Biochemist: How does a binder cover a mostly helical surface where greasy methionines and leucine lie among charged glutamates and lysine? That is the problem posed by LYR motif-containing protein 2, from core chlorophytes.

The target sequence is: MSAARNSELGLFILRSQVLALYRSFIRTCRQIPASNRGEVMSEVRREFRSQQDPSKPRDAYAVKYLLSDGRTKLKMLQEMIGFRT

The starting minibinder, of 90 residues, is: SVRARVQRLFRIAFRILRQMLRIAQAHGARHDAAFTRHLQRIARRLRRAFRRIPNGSRYRLRLIRTASLMETFIRYLRIFKRGIAARPPQ

Backbone model:
């Protein structure tokens, strides 16, 4: 395995994780009462759209950092709407 | 300093949580006691985290990250506070 091929596979896996995180945010937003949902959804979409800007590509290290922050933010949102099992 | 900024952000979050608790209690949120208990648990966790904010120049990067996360948390709190204030009582 070459370093270039490992980097390409790693970025593909990370992009899949970003999409999964986005889907988790959207699923969580559906559980928010309608009065709050629109504003939270707009904030989530804005944040993910800025991360997907093709004019500013990110390396694997930067993507991993953003995933860590995003997962923490998802946990914060889930705590606020009170759905815990 | 970055630490002082983080401390200010925690204090803002506490103020908003207290306001949310007052609104929930005043609008008959006793019919939603689980939500009130949940806000109180969040406030308790936030107080513990505030007491453990690290001190020292070696924590600067951690503190910058914490400030960014707290800014997002505060934005969510403001949105939810607005929704609680607009919600009719059951």
């Amino acid at each position: 395995m070459s370093a270039a091929r490992n980097s390409e596979l790693g970025l593909f896996i990370l992009r899949s994780q970003v999409l999964a995180l986005y889907r988790s945010f959207i699923r969580t937003c559906r559980q928010i009462p309608a009065s709050n949902r629109g504003e939270v959804m707009s904030e989530v979409r804005r944040e993910f759209r800025s991360q997907q800007d093709p004019s500013k590509p990110r390396d694997a290290y930067a993507v991993k950092y953003l995933l860590s922050d995003g997962r923490t933010k998802l946990k914060m949102l889930q705590e606020m709407i009170g759905f815990r099992t | 300093s970055v630490r002082a900024r983080v401390q200010r952000l925690f204090r803002i979050a506490f103020r908003i949580l207290r306001q949310m608790l007052r609104i929930a209690q005043a609008h008959g949120a006793r019919h939603d006691a689980a939500f009130t208990r949940h806000l109180q648990r969040i406030a308790r966790r936030l107080r513990r985290a505030f007491r453990r904010i690290p001190n020292g120049s070696r924590y600067r990067l951690r503190l910058i990250r914490t400030a960014s996360l707290m800014e997002t948390f505060i934005r969510y709190l403001r949105i939810f506070k607005r929704g609680i204030a607009a919600r009719p009582p059951q």

Structural biologist: It has to bury the grease without stranding the charges. Every structure and binding verdict here comes from prediction, with nothing measured. Each variant is built on the best design so far, the template.

Biochemist: Take serine in place of Phe35 and leucine in place of Arg65. In helix 2, Phe35 grazes target Met80; in helix 3, Arg65 rests on target Tyr65. Does that hurt binding?

Structural biologist: Yes, predicted binding suffers badly, and no reliable pose emerges. Either the lost ring or the lost charge could be responsible.

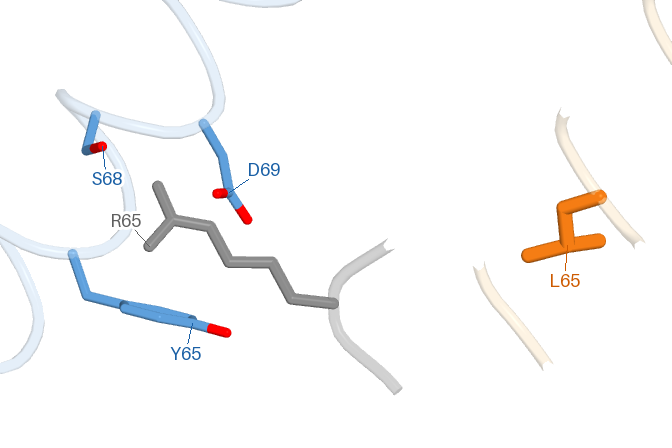
Leucine in place of Arg65, overlaid on the template's pose near target Tyr65 and Asp69, with the old side chain gray, the new orange and target residues blue. Dashes in these pictures mark polar contacts in a single prediction; some don't hold up in repeat predictions, and the text doesn't count them.

Biochemist: In helix 3, Tyr76 meets target Leu77 and Met80, while Ile79 meets target Asn36, Glu39 and Val40. Are glutamine in place of Tyr76 and histidine in place of Ile79 likely to hurt?

Structural biologist: Yes, a severe loss is expected, with no dependable placement. Both substitutions reduce nonpolar surface, which may leave that patch poorly covered.

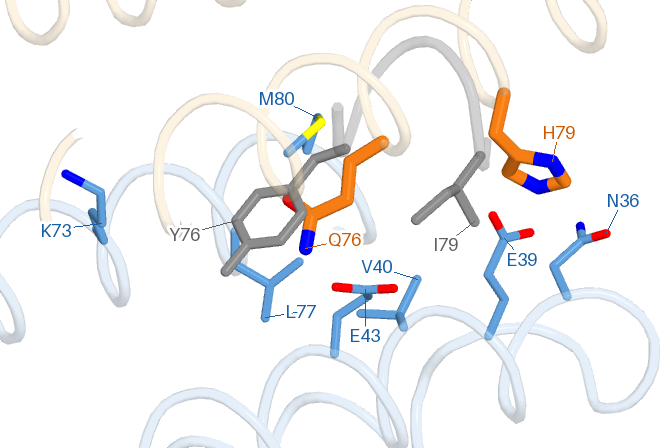
Glutamine and histidine in place of Tyr76 and Ile79, near target Val40, Leu77 and Met80.

Biochemist: His38 hydrogen-bonds to the backbone of target Glu79, and Phe80 lies against target Ile32, Leu77, Met80 and Ile81. With glutamine in place of His38 and leucine in place of Phe80, would the binder hold more firmly?

Structural biologist: No, less firmly by prediction, and the pose is uncertain. Leucine may underfill that hydrophobic patch, though losing histidine could also matter.

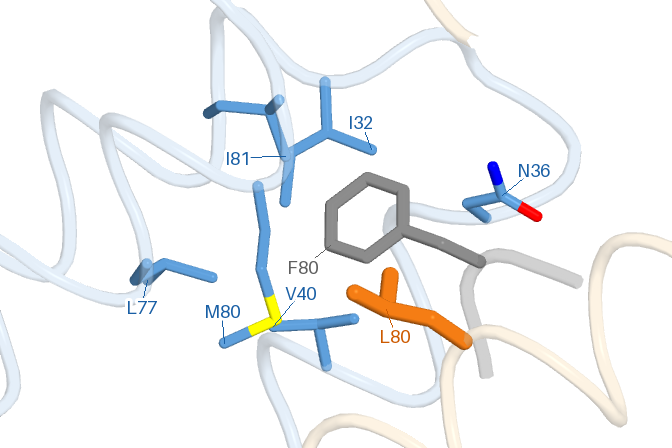
Leucine in place of Phe80, near target Ile32, Leu77, Met80 and Ile81.

Biochemist: Before I order phenylalanine in place of Arg65, which leans on target Tyr65, does it hurt binding?

Structural biologist: No, it is predicted to help, and this becomes the template. The ring meets the same tyrosine, plausibly a favorable aromatic pairing. Nearby adjustments may contribute: binder Thr72 and Tyr76 gain target Met76, and Tyr76 also reaches target Glu43, although Ile79 leaves target Asn36.

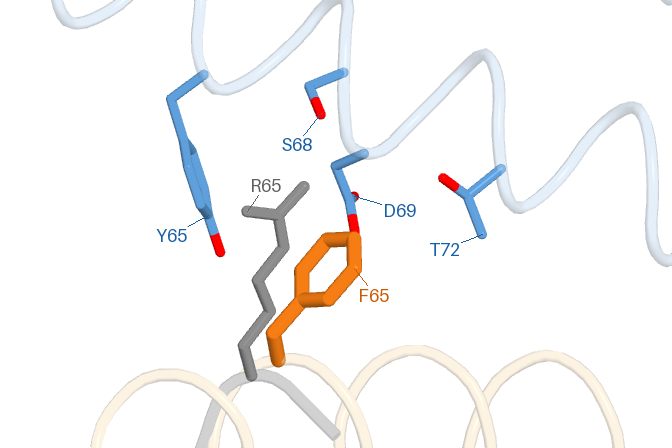
Phenylalanine in place of Arg65, near target Tyr65, Ser68 and Asp69.

Biochemist: His38 now hydrogen-bonds to the target backbone at Glu79, Met80 and Gly82, while binder Ser68 skims target Asp69 and Lys73. Should I expect harm from tyrosine in place of His38 and glutamate in place of Ser68?

Structural biologist: Yes, the computed interaction is far poorer, with no trustworthy pose. Tyrosine may be too long for those backbone bonds, or Asp69 may repel the glutamate.

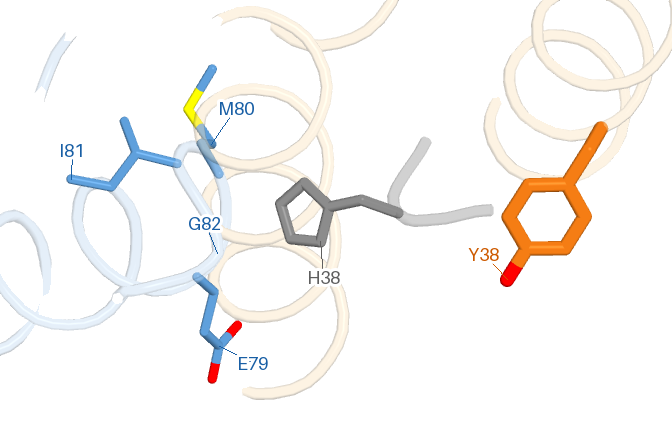
Tyrosine in place of His38, overlaid on the template's pose near target Glu79, Met80 and Gly82.

Biochemist: Arg75, in helix 3, forms a salt bridge with target Glu43. Would histidine in place of Arg75 give a firmer hold?

Structural biologist: No, the predicted hold is far weaker, and the binder's position is unresolved. Histidine is shorter and mostly uncharged, so it probably cannot sustain the bridge.

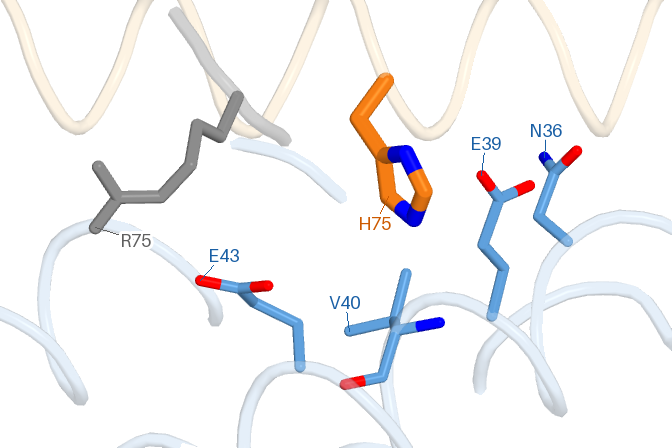
Histidine in place of Arg75, overlaid on the template's pose near target Glu39 and Glu43.

Biochemist: Consider tyrosine in place of Phe65 and glutamine in place of Gly83. Phe65 touches target Tyr65, and Gly83, late in helix 3, brushes target Ser35 and Asn36. Does binding suffer?

Structural biologist: No, predicted binding improves greatly, and both substitutions enter the template. The new tyrosine contacts target Tyr65, Ser68 and Asp69. Gln83 lies against Asn36 and hydrogen-bonds to its backbone, perhaps anchoring this end of the helix. Binder Ala34, Phe35 and His38 also gain target Phe83, while some contacts lapse, including Phe80's with target Ile32. This pair alone cannot apportion the credit.

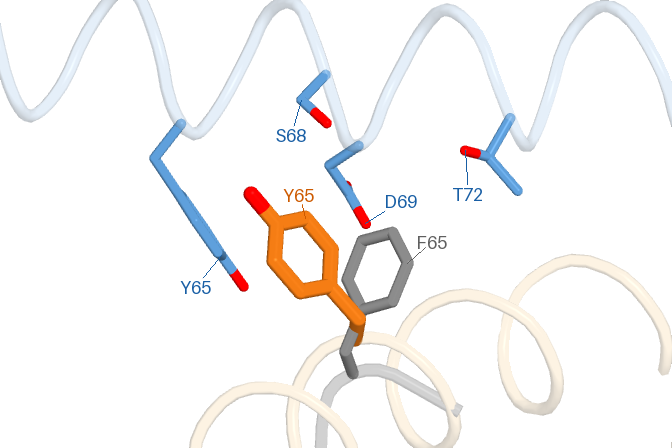
Tyrosine in place of Phe65, near target Tyr65, Ser68 and Asp69.

Biochemist: Is arginine in place of binder Tyr65 likely to hurt, given that ring's contacts with target Tyr65, Ser68 and Asp69?

Structural biologist: No, the modelled interaction stays about the same, and the template keeps tyrosine. Arginine still meets the target's ring and adds a salt bridge to Asp69, apparently a fair exchange. This variant differs from the start only by Gln83, which points to glutamine as the main gain.

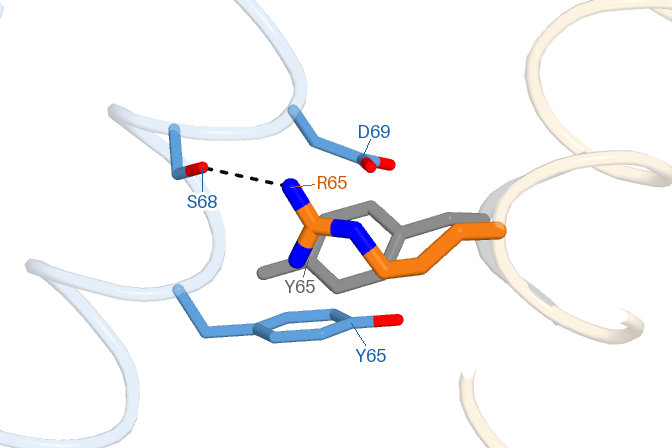
Arginine in place of binder Tyr65, near target Tyr65 and Asp69.

Biochemist: Leu46 hardly reaches target Met76, while Leu69 sits against target Thr72, Lys73 and Met76. With asparagine in place of Leu46 and glutamine in place of Leu69, would the grip be firmer?

Structural biologist: No, it is predicted to be about as firm, so the template stands. Asn46 has no lasting target contact, and Gln69 keeps only target Thr72. The lost leucine contacts seem dispensable.

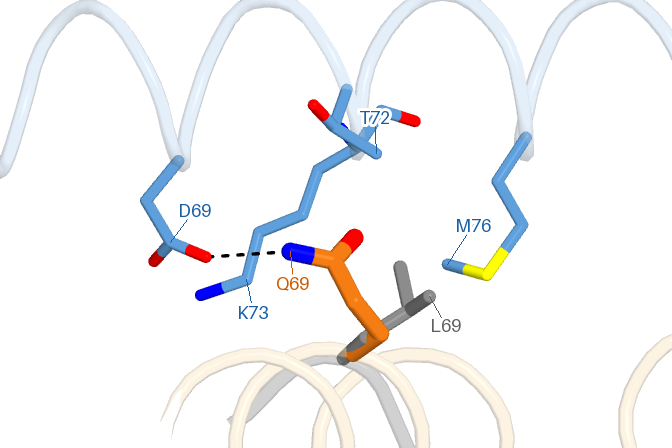
Glutamine in place of Leu69, near target Thr72, Lys73 and Met76.

Biochemist: Suppose I order aspartate in place of binder Tyr65 and tyrosine in place of Arg82. The old ring contacts target Tyr65, Ser68 and Asp69, and the arginine pairs with target Glu39. Does that hurt?

Structural biologist: Yes, computed binding falls sharply, leaving no credible pose. Aspartate could repel Asp69, and tyrosine cannot replace a salt bridge; either might explain it.

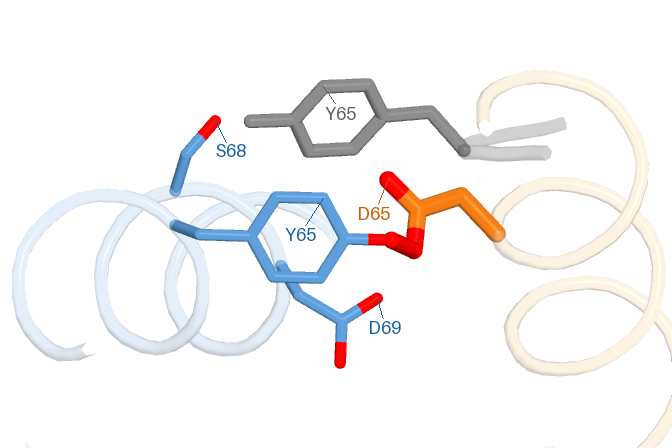
Aspartate in place of binder Tyr65, near target Tyr65 and Asp69.

Biochemist: Tyr76 nestles among target Val40, Glu43, Met76, Leu77 and Met80. Is tryptophan in place of Tyr76 likely to weaken the interaction?

Structural biologist: Yes, greatly, in the prediction. Tryptophan meets target Phe25, Val40, Lys73 and Leu77, but the binder shifts. His38 loses its bond to target Glu79 and its contact with Met80, and Ala34 leaves target Phe83. The bulkier ring seems to fit at helix 2's expense.

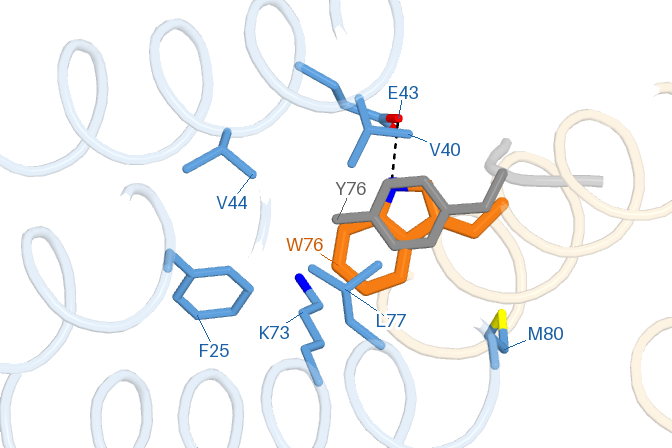
Tryptophan in place of Tyr76, near target Phe25, Val40, Lys73 and Leu77.

Biochemist: Arg75 bridges to target Glu43, close to the like charge of target Arg46. Would lysine in place of Arg75 hold more firmly?

Structural biologist: No, the expected hold is much weaker, with no convincing placement. Charge alone appears insufficient; arginine's reach and forked hydrogen-bonding group may both matter.

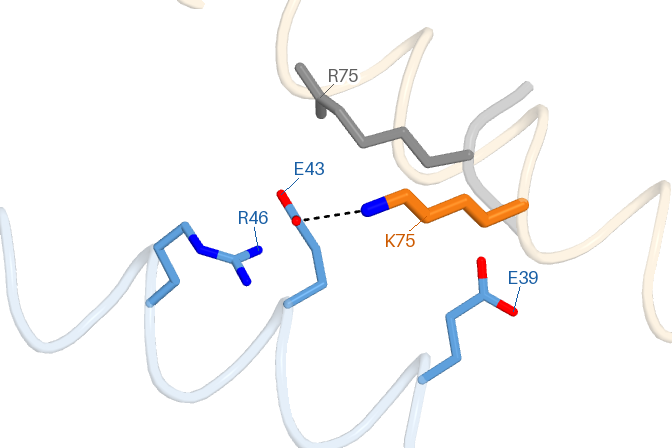
Lysine in place of Arg75, near target Glu43 and Arg46.

Biochemist: What about leucine in place of Arg75 and histidine in place of Arg82, the partners of target Glu43 and Glu39? Does binding suffer?

Structural biologist: Yes, predicted binding drops steeply. Leu75 finds no stable partner, and His82 only grazes target Asn36. Losing both salt bridges is the likely cause.

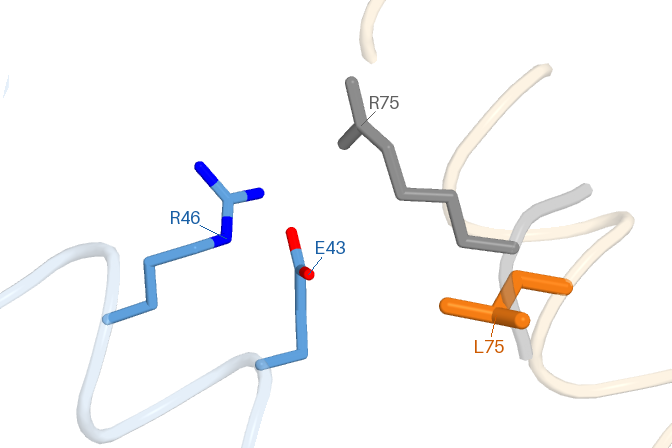
Leucine in place of Arg75, near target Glu43 and Arg46.

Biochemist: Phe35 rests on target Phe83, and Arg87, in a binder loop, brushes target Asn36. Are leucine in place of Phe35 and threonine in place of Arg87 likely to do harm?

Structural biologist: Yes, the modelled interaction is much worse, and its geometry unreliable. A lost aromatic pairing is plausible, but the loop substitution cannot be excluded.

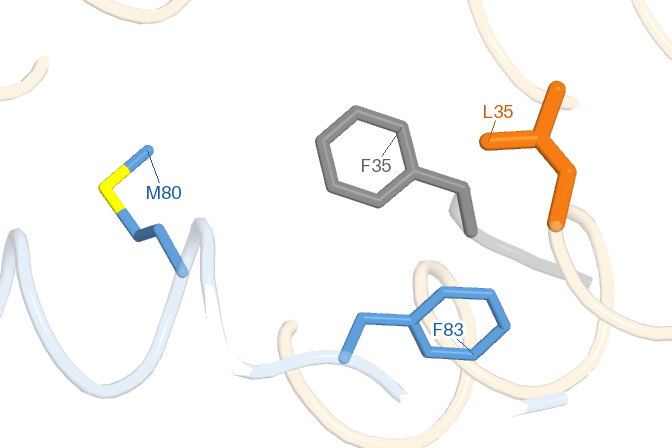
Leucine in place of Phe35, overlaid on the template's pose near target Met80 and Phe83.

Biochemist: Ala34 also touches target Phe83, and Tyr76 occupies the patch around target Val40, Leu77 and Met80. Would serine in place of Ala34 and arginine in place of Tyr76 tighten the hold?

Structural biologist: No, it is predicted to loosen greatly, with no clear pose. Burying a charge there is probably costly even beside target Glu43, though serine may contribute.

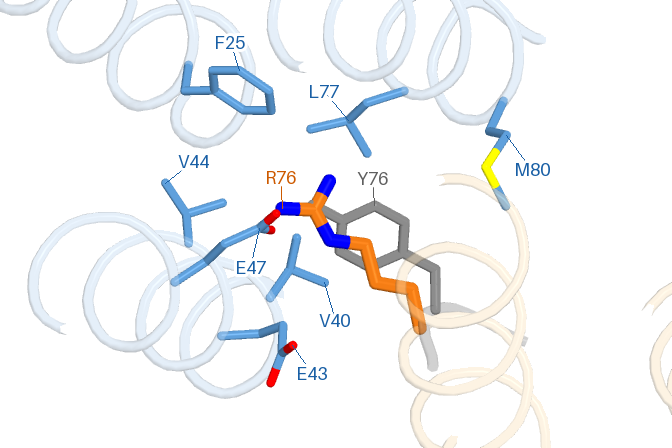
Arginine in place of Tyr76, overlaid on the template's pose near target Val40, Glu43 and Met80.

Biochemist: His31 hydrogen-bonds to target Thr85, and binder Thr72 contacts target Lys73 and Met76. Before I order serine in place of His31 and methionine in place of Thr72, do they hurt?

Structural biologist: Yes, computed binding suffers heavily. There is no dependable pose, so the contacts cannot say why; serine may fall short, or methionine may crowd the interface.

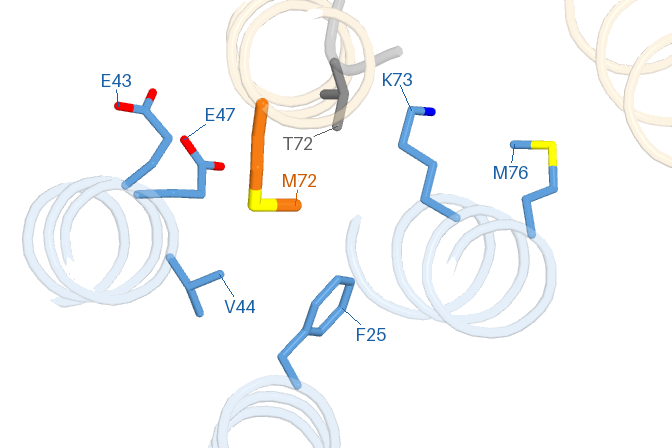
Methionine in place of binder Thr72, near target Glu43, Lys73 and Met76.

Biochemist: Which design comes out best?

Structural biologist: The template with tyrosine in place of Arg65 and glutamine in place of Gly83. It is predicted to bind far better than the start, with a confidently modelled interface.

Its sequence is: SVRARVQRLFRIAFRILRQMLRIAQAHGARHDAAFTRHLQRIARRLRRAFRRIPNGSRYRLRLIYTASLMETFIRYLRIFKRQIAARPPQ

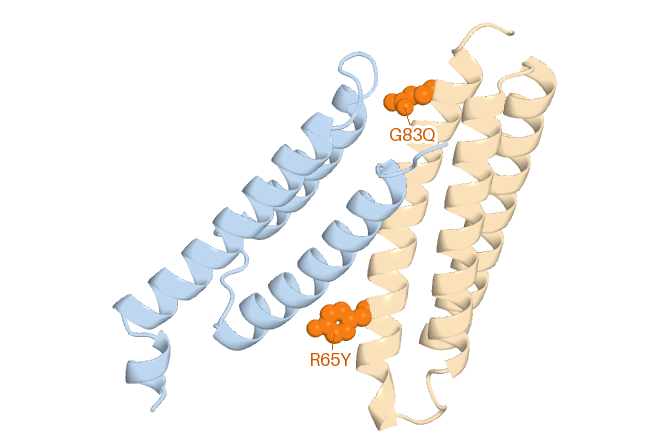
The final complex, with the target pale blue, the binder pale orange and the substituted Tyr65 and Gln83 as orange spheres.

Biochemist: So what does this target want from a binder?

Structural biologist: The predictions favor a hydrophobic center with polar anchors around it. On helix 3, Phe73, Tyr76, Ile79 and Phe80 cover the patch formed by target Val40, Met76, Leu77 and Met80. Arg75 and Arg82 pair with target Glu43 and Glu39, and Gln83 reaches the backbone of target Asn36. On helix 2, Phe35 and His38 meet target Phe83, while His38 and Arg45 engage target Glu79. Binder position 65 accepts an aromatic ring or arginine, and positions 46 and 69 tolerate amides.

The clearest things to avoid are lysine or histidine at binder position 75 and tryptophan at 76. Paired substitutions also argue, less directly, against glutamine or arginine at 76, smaller side chains at 35 and 80, and acidic residues facing target Asp69.